Interviewer: The target is a SET domain-containing protein-lysine N-methyltransferase from Hyphomicrobiales.

Its sequence is: MLSPKKAHTKADFDCNSAVDVKNVHGKGRGVFANVPFKAGDIIERAPTWGFDDVAKNLLDSTGLFEYYFIRHDRQLKNDPAAGYIVFGLISVVNHSFNPNAQIVWTDEDSGAWARIVAIKDINVDEEITHRYTNISAYPDTINFVE

The starting minibinder is: SKYKEIFRSLLEEFENTDDLEEKLSLAKEIIESGQFLYAEKRDDKIFQYAKSKFKEIIDDIVKKLQN

Predicted starting complex, target first:
């Protein structure tokens, strides 16, 4: 079957016309601003699946999920989650050592949520980037491209 | 939606293979497509559905590795 037809799809009330996903040469896909953001603006928030140590050990030993998220914003000995799959477009946001955004976690009754928040003004068509908080904990075989 | 059809197809293929390497490759595609499926509509029902399927495929792989 050919690619789905490009149609102007009705967005729900959550309408995500504020960002686009585009190809980035040498990096795969990236997220780009469709509207200007000011420092402090929430660009997106998304729910997460927090998984336990058993699942984490499986993923680490098999390479199943190369880039799941680890939280460093809390010092919890009994944190029930060892890692997080973040839904939505936050998982597509590329790393930069000089980012224009950051990940901020919120714990709600429904579970952990991730927000990507602008840390400086972002112009239309500018790529949104963040700094991976655990980049030094990744295996030496993983190469990060800026 | 495009990702709904992709997600369903990958889940079916995952159920129909016994090969561990194929299951691992499919699991990666399932997770990526589920993340994007949520991104299209940002619907909690889609999130819960995709999360439930992620748990199922991880549990299946864990069982295979323990055998």
């Amino acid at each position: 079957m050919l690619s789905p037809k490009k149609a102007h799809t009705k967005a729900d009330f959550d309408c995500n016309s504020a960002v686009d996903v585009k190809n980035v040469h040498g990096k795969g896909r990236g997220v780009f601003a469709n509207v200007p953001f000011k420092a402090g603006d929430i660009i997106e928030r998304a729910p997460t699946w927090g998984f336990d140590d058993v699942a984490k050990n499986l993923l680490d030993s098999t390479g199943l999920f190369e880039y799941y998220f680890i939280r460093h914003d809390r010092q919890l000995k009994n944190d029930p989650a060892a890692g997080y799959i973040v839904f939505g477009l936050i998982s597509v946001v590329n790393h930069s050592f000089n980012p224009n955004a950051q990940i901020v976690w919120t714990d709600e009754d429904s579970g952990a949520w991730a927000r990507i928040v602008a840390i400086k003004d972002i112009n239309v068509d500018e790529e949104i980037t963040h700094r991976y908080t655990n980049i030094s904990a990744y295996p030496d075989t993983i190469n990060f491209v800026e | 939606s495009k990702y709904k059809e992709i997600f369903r197809s990958l889940l079916e293929e995952f159920e129909n293979t016994d090969d561990l390497e194929e299951k691992l490759s499919l699991a990666k595609e399932i997770i990526e497509s589920g993340q994007f499926l949520y991104a299209e509509k940002r619907d909690d029902k889609i999130f819960q559905y995709a999360k439930s399927k992620f748990k199922e495929i991880i549990d299946d792989i864990v069982k295979k590795l323990q055998n």

Designer: Every structure and binding outcome here is computed rather than measured.

Interviewer: The first round is A39→D, in the binder's second helix, where alanine rests against target G88 and L89. Does it favour binding or disfavour it?

Designer: Disfavours it heavily, the prediction says, so alanine stays. The variant cannot be placed reliably on the target. Probably a larger, charged side chain suits this close, nonpolar contact poorly.

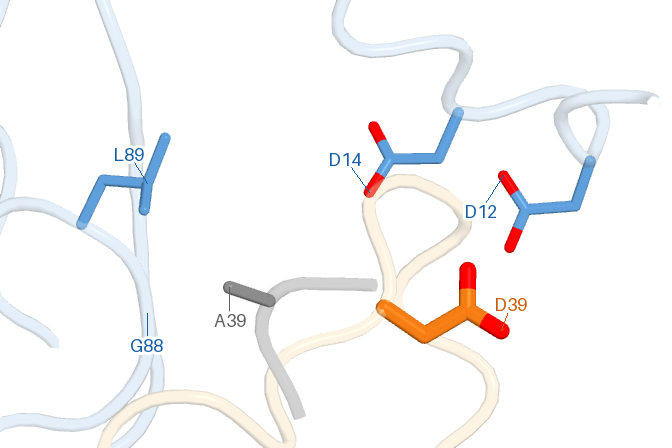
A39→D laid onto the earlier pose, with the old side chain gray, the new one orange, and target D12, D14, G88 and L89 blue. In every panel, a dashed line is a polar contact in that particular model; the discussion ignores those that don't recur across predictions.

Interviewer: Binder Q66, in the third helix, has no lasting target contact. With Q66→K, is binding tightened or loosened?

Designer: Seemingly neither, as modelled, and it is not kept. Lysine finds no steady partner either.

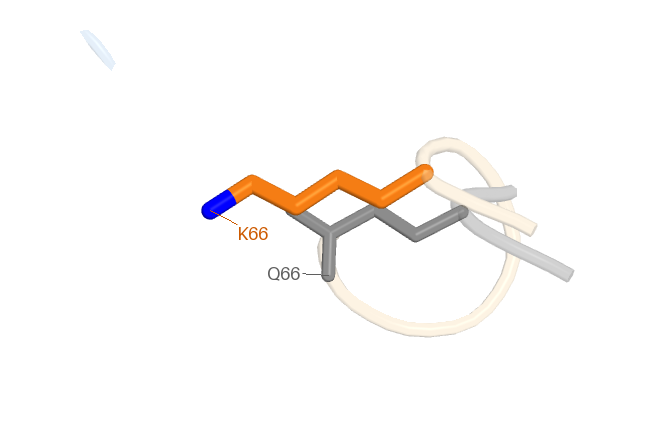
Q66→K, with no target residue near enough to show.

Interviewer: Binder K28, in the second helix, grazes target L64. Would K28→R make a stronger or weaker binder?

Designer: Neither; predicted binding is comparable, so lysine stays. Arginine lies against target L64 and hydrogen-bonds to the backbone of G63 and L64. Those bonds may only repay the cost of displacing water and fixing a flexible side chain.

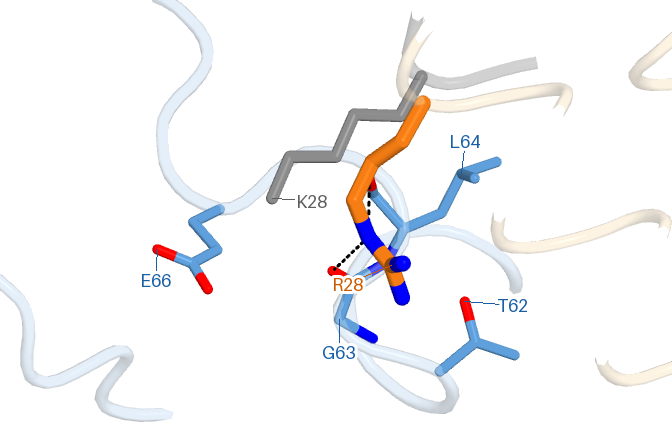
K28→R with target T62, G63, L64 and E66.

Interviewer: Next come Y3→A in the first helix and I31→F in the second. The tyrosine brushes target R29, and the isoleucine meets target I85. Is my colleague right that this variant binds more poorly than the running best?

Designer: Yes, the prediction agrees, and both are dropped. Alanine just reaches target D12, while phenylalanine contacts target L64 and F65 instead of I85. Binder Q35 loses its backbone hydrogen bond with target G88. The bulky ring may nudge the helix, but neither mutation can be blamed alone.

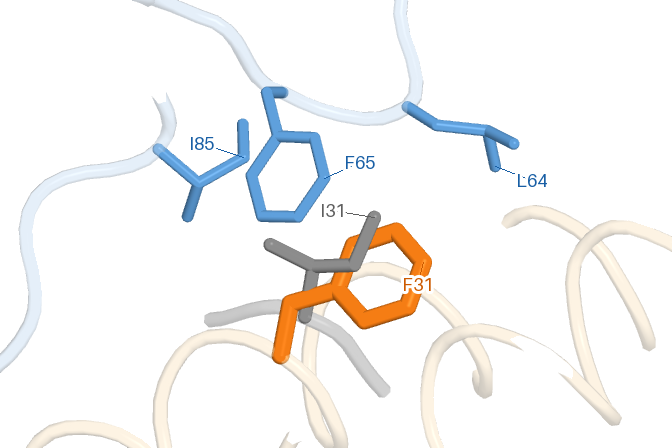
I31→F with target L64, F65 and I85.

Interviewer: Binder R42, in a loop, forms salt bridges with target D14 and E44. Does R42→P favour binding or disfavour it?

Designer: Neither, it seems from the model, and arginine remains. Proline holds no steady contact, though binder A39 gains one with target F13. The salt bridges may be worth little, as is common near water, or the new contact may compensate.

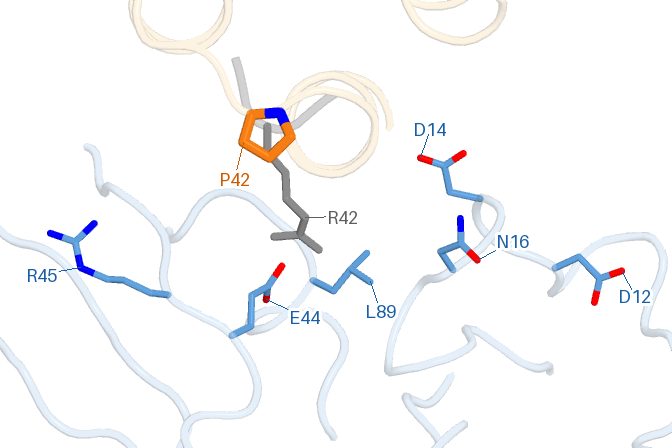
R42→P with target D12, D14, N16, E44, R45 and L89.

Interviewer: Binder K63, in the third helix, makes no persistent contact with the target. With K63→E, is binding tightened or loosened?

Designer: Tightened, by the look of the prediction, and this becomes the running best. Glutamate has no steady partner either, so contacts do not explain the gain. Reversing the charge might help through longer-range electrostatics.

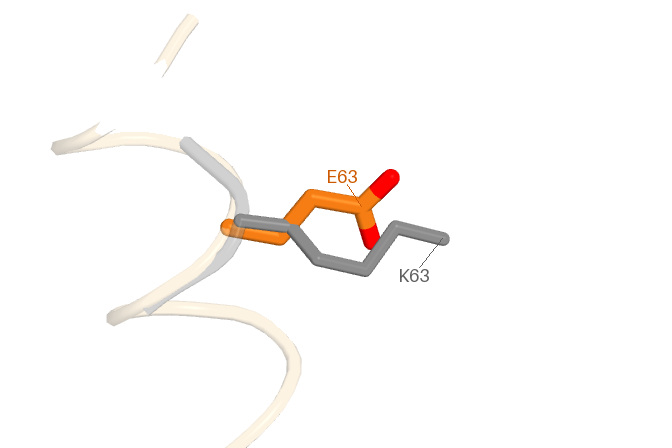
K63→E, with no target residue close enough to draw.

Interviewer: Binder F54, also in the third helix, lies against target W49 and F87. If F54→V were made, would you call the result stronger or weaker?

Designer: Stronger, as computed, and it joins K63→E in the running best. Valine keeps both contacts. Binder K28 and I31 now reach target Y67, and binder K51 reaches target F87, while binder I31 loses target F65 and binder V62 loses target L58. A smaller side chain may let the helices settle better around these aromatic rings.

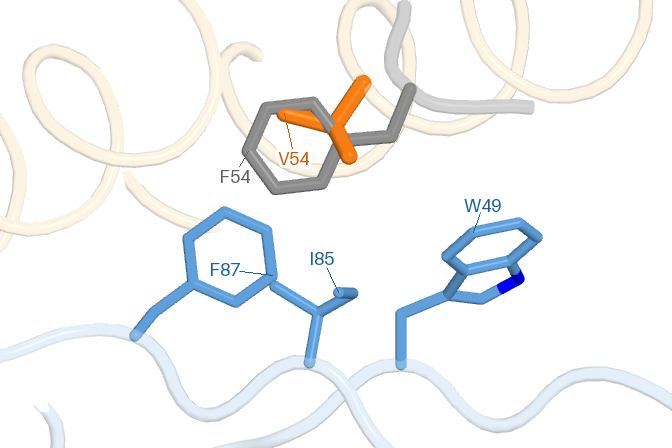
F54→V with target W49, I85 and F87.

Interviewer: Now F47→M and K55→L, both in the third helix. The phenylalanine touches target P47, T48 and F87, and the lysine touches target W49. My colleague expects poorer binding than the running best. What is your opinion?

Designer: Your colleague matches the prediction: binding is far poorer, and neither is kept. The binder shifts, with methionine against target A46, P47 and W113, and leucine against W49 and F87. Binder D44 gains a salt bridge to target R45, and binder K51 a hydrogen bond to the backbone of target T48. However, binder K28 loses target Y67, and binder I31 trades target Y67 and I85 for F65. That lost packing may outweigh the new polar bonds, though this round cannot separate the mutations.

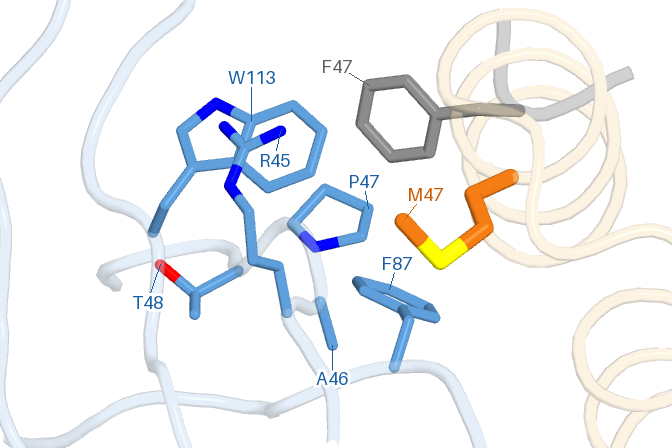
F47→M with target R45, A46, P47, T48, F87 and W113.

Interviewer: In the running best, binder I31 sits against target Y67 and I85. Does I31→M favour binding or disfavour it?

Designer: Disfavours it, in the model, so isoleucine stays. Methionine touches target L64 and Y67 but misses I85, as phenylalanine does. A compact, branched shape seems to fit here better than a longer or bulkier one.

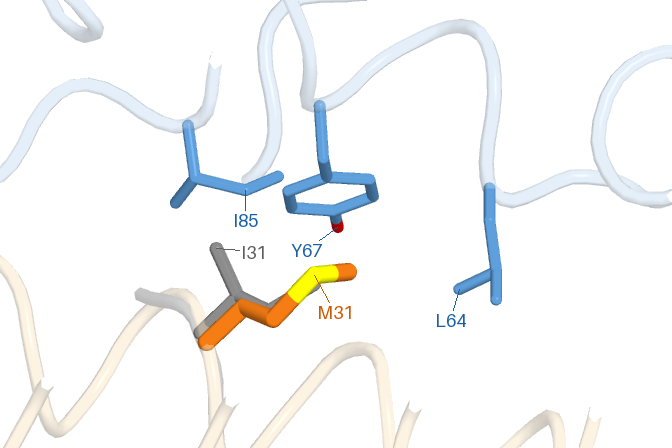
I31→M with target L64, Y67 and I85.

Interviewer: Binder K41, ending the second helix, skims target D14, and binder Q66 now touches target L58. With K41→Q and Q66→K together, is binding tightened or loosened?

Designer: Seemingly neither, by prediction, and the pair is set aside. Glutamine at 41 has no stable contact, and lysine at 66 still meets target L58. Little appears to be gained or lost at these edges.

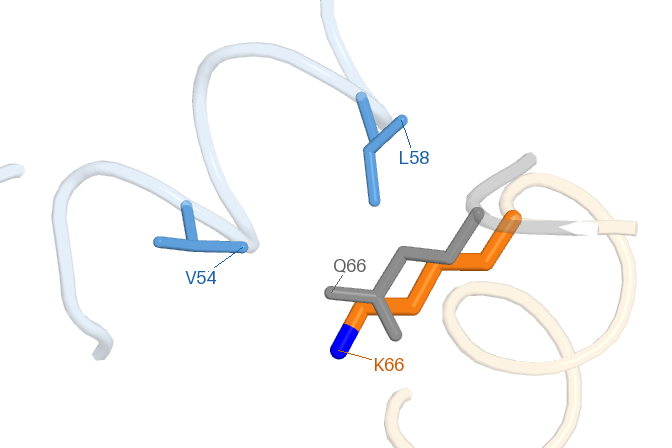
Q66→K with target V54 and L58.

Interviewer: Suppose K55→L is made alone, replacing the lysine that lies against target W49. Is that a stronger or weaker binder?

Designer: Much weaker, as predicted, so it is rejected. It does that damage without F47→M. Leucine still touches target W49, and binder Y38 gains target G88, but binder V54 loses target W49 and binder I31 loses target I85. A long, positively charged side chain may suit the tryptophan ring, whereas branched leucine may disturb the neighbouring fit.

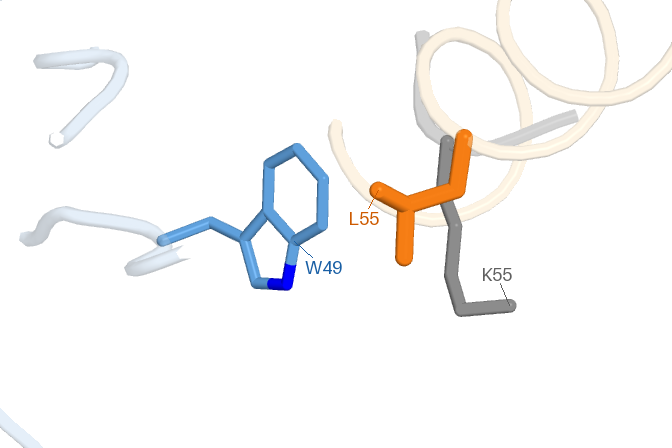
K55→L with target W49.

Interviewer: This round pairs Y3→L with K28→Q. The tyrosine currently has no steady contact, while the lysine meets target L64 and Y67. Is it true, as my colleague thinks, that this binds more poorly than the running best?

Designer: No, computed binding is comparable, and the running best stands. Leucine likewise finds no partner. Glutamine keeps target Y67 but not L64, and binder I58 loses target L59. Both mutated positions seem fairly tolerant.

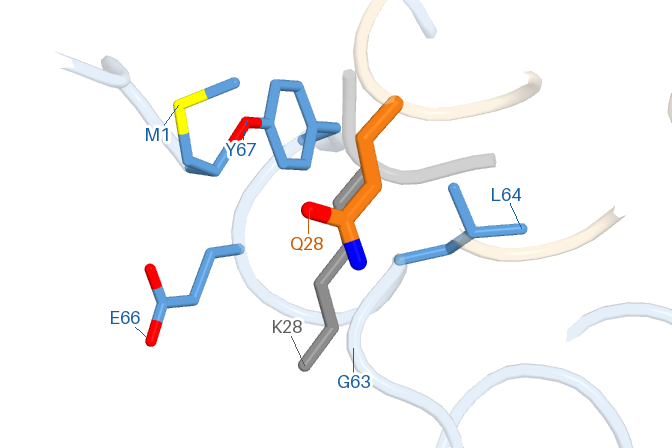
K28→Q with target M1, G63, L64, E66 and Y67.

Interviewer: Binder A50, in the third helix, faces and touches target F87. Does A50→F favour binding or disfavour it?

Designer: Disfavours it sharply, according to the model, and alanine is retained. The new ring still contacts target F87, but binder Q35 loses its backbone hydrogen bond to target G88, and binder F36 loses target L89. There is probably too little room, so the ring pries the neighbouring helix away.

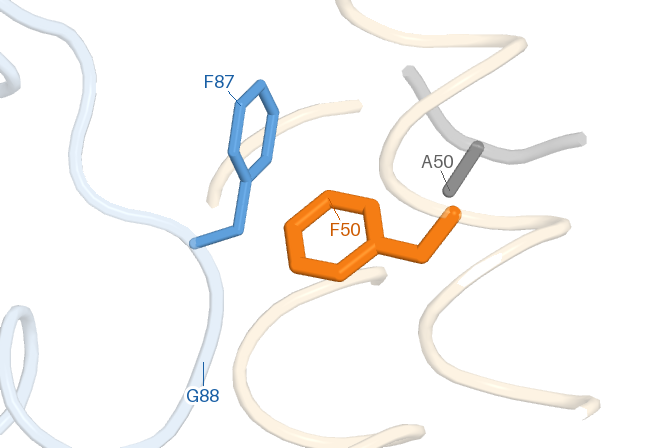
A50→F with target F87 and G88.

Interviewer: Binder F36, in the second helix, spans target V21, R29, L89 and V92. With F36→L, is binding tightened or loosened?

Designer: Loosened, by the look of the model, so phenylalanine stays. Leucine holds only target V92. Binder Q35 gains target S91, binder V62 swaps target L59 for L58, and binder I31 loses target I85. Leucine seems too small for the patch the ring covers.

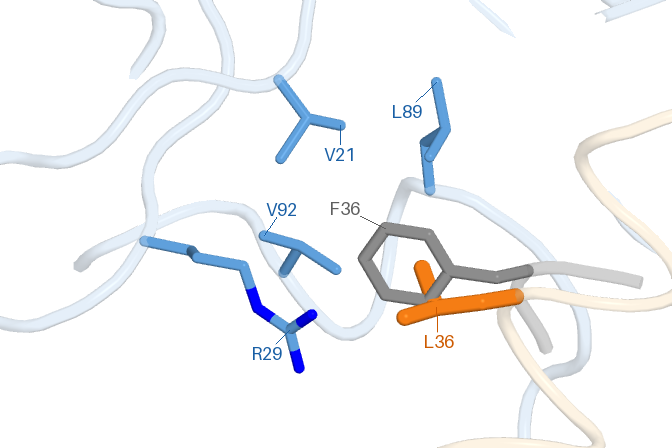
F36→L with target V21, R29, L89 and V92.

Interviewer: Binder V62, in the third helix, touches target A55 and L59. Would you call the V62→L variant stronger or weaker?

Designer: Neither; expected binding is much as before, and valine remains. Leucine keeps both contacts and adds target L58, so this spot apparently accepts extra bulk without rewarding it.

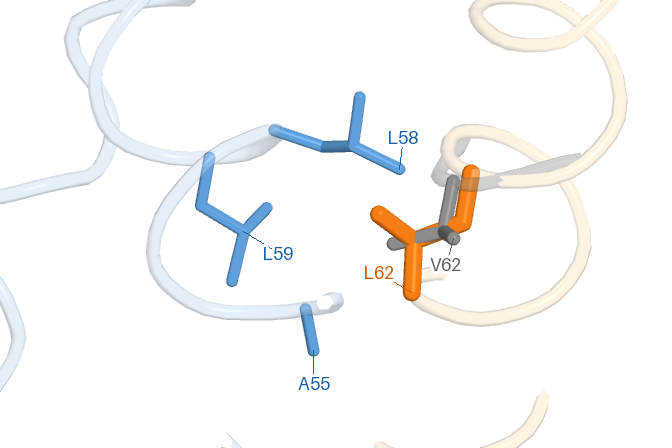
V62→L with target A55, L58 and L59.

Interviewer: Take K28→M with K55→R. The first lysine contacts target L64 and Y67, the second target W49. My colleague suspects poorer binding than the running best. Do you agree?

Designer: No, it is predicted to bind more strongly, and both are carried forward. Methionine keeps target L64 and Y67 and adds G63, arginine stays against target W49, and binder I58 loses target L59. Methionine may better match its largely nonpolar patch, while arginine preserves the length and charge that leucine lacks. Neither can take the credit alone.

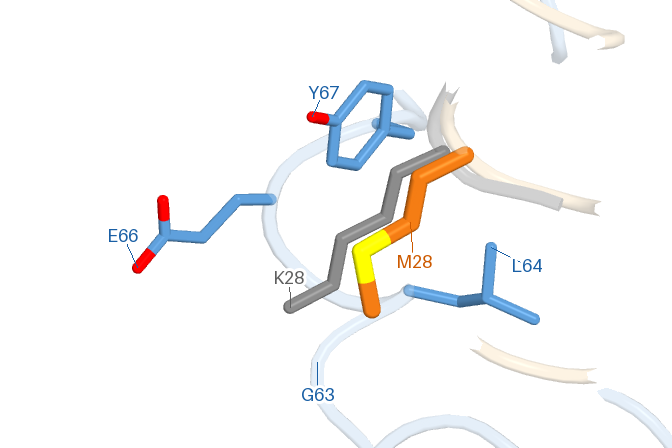
K28→M with target G63, L64, E66 and Y67.

Interviewer: Which design is best overall?

Designer: The one carrying K28→M, F54→V, K55→R and K63→E. It is predicted to bind far better than the start, with a confidently modelled interface.

Its sequence is: SKYKEIFRSLLEEFENTDDLEEKLSLAMEIIESGQFLYAEKRDDKIFQYAKSKVREIIDDIVEKLQN

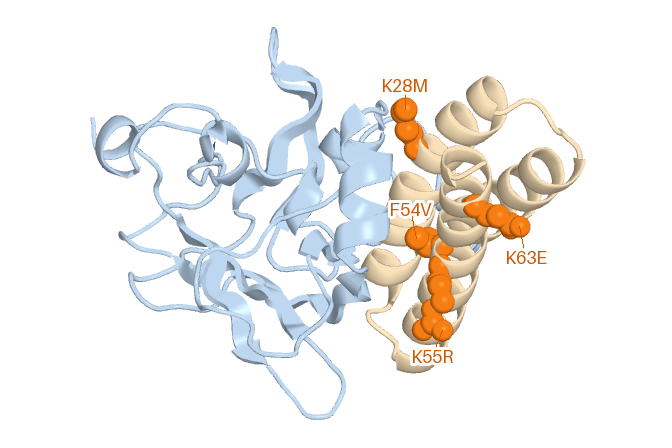
The whole final complex, with the target pale blue, the binder pale orange, and side chains that differ from the start as orange spheres.

Interviewer: What does this target want from a binder?

Designer: The predictions favour two helices fitted closely over target W49, I85, F87 and their neighbours. On the binder's second helix, they favour branched I31 against target Y67 and I85, aromatic F36 across target V21, R29, L89 and V92, and small A39 beside target L89. Binder Q35, never varied, hydrogen-bonds to target S91 and the backbone of V86 and G88.

On the third helix, they favour small A50 against target F87, modestly sized V54 against target W49 and F87, and a long, positive side chain at 55 beside target W49. Glutamate is preferred to lysine at binder position 63 despite having no direct partner. Methionine at 28 is favoured together with R55, and the binder keeps F47, whose replacement is never tested alone.

The predictions argue against aspartate at binder position 39, a bulky ring at 50, methionine at 31, and leucine at 36 or 55. Losing the contact between binder I31 and target I85, or the backbone bond between binder Q35 and target G88, repeatedly accompanies weaker predicted binding. Preserving that central fit appears to matter more than adding contacts at the edges.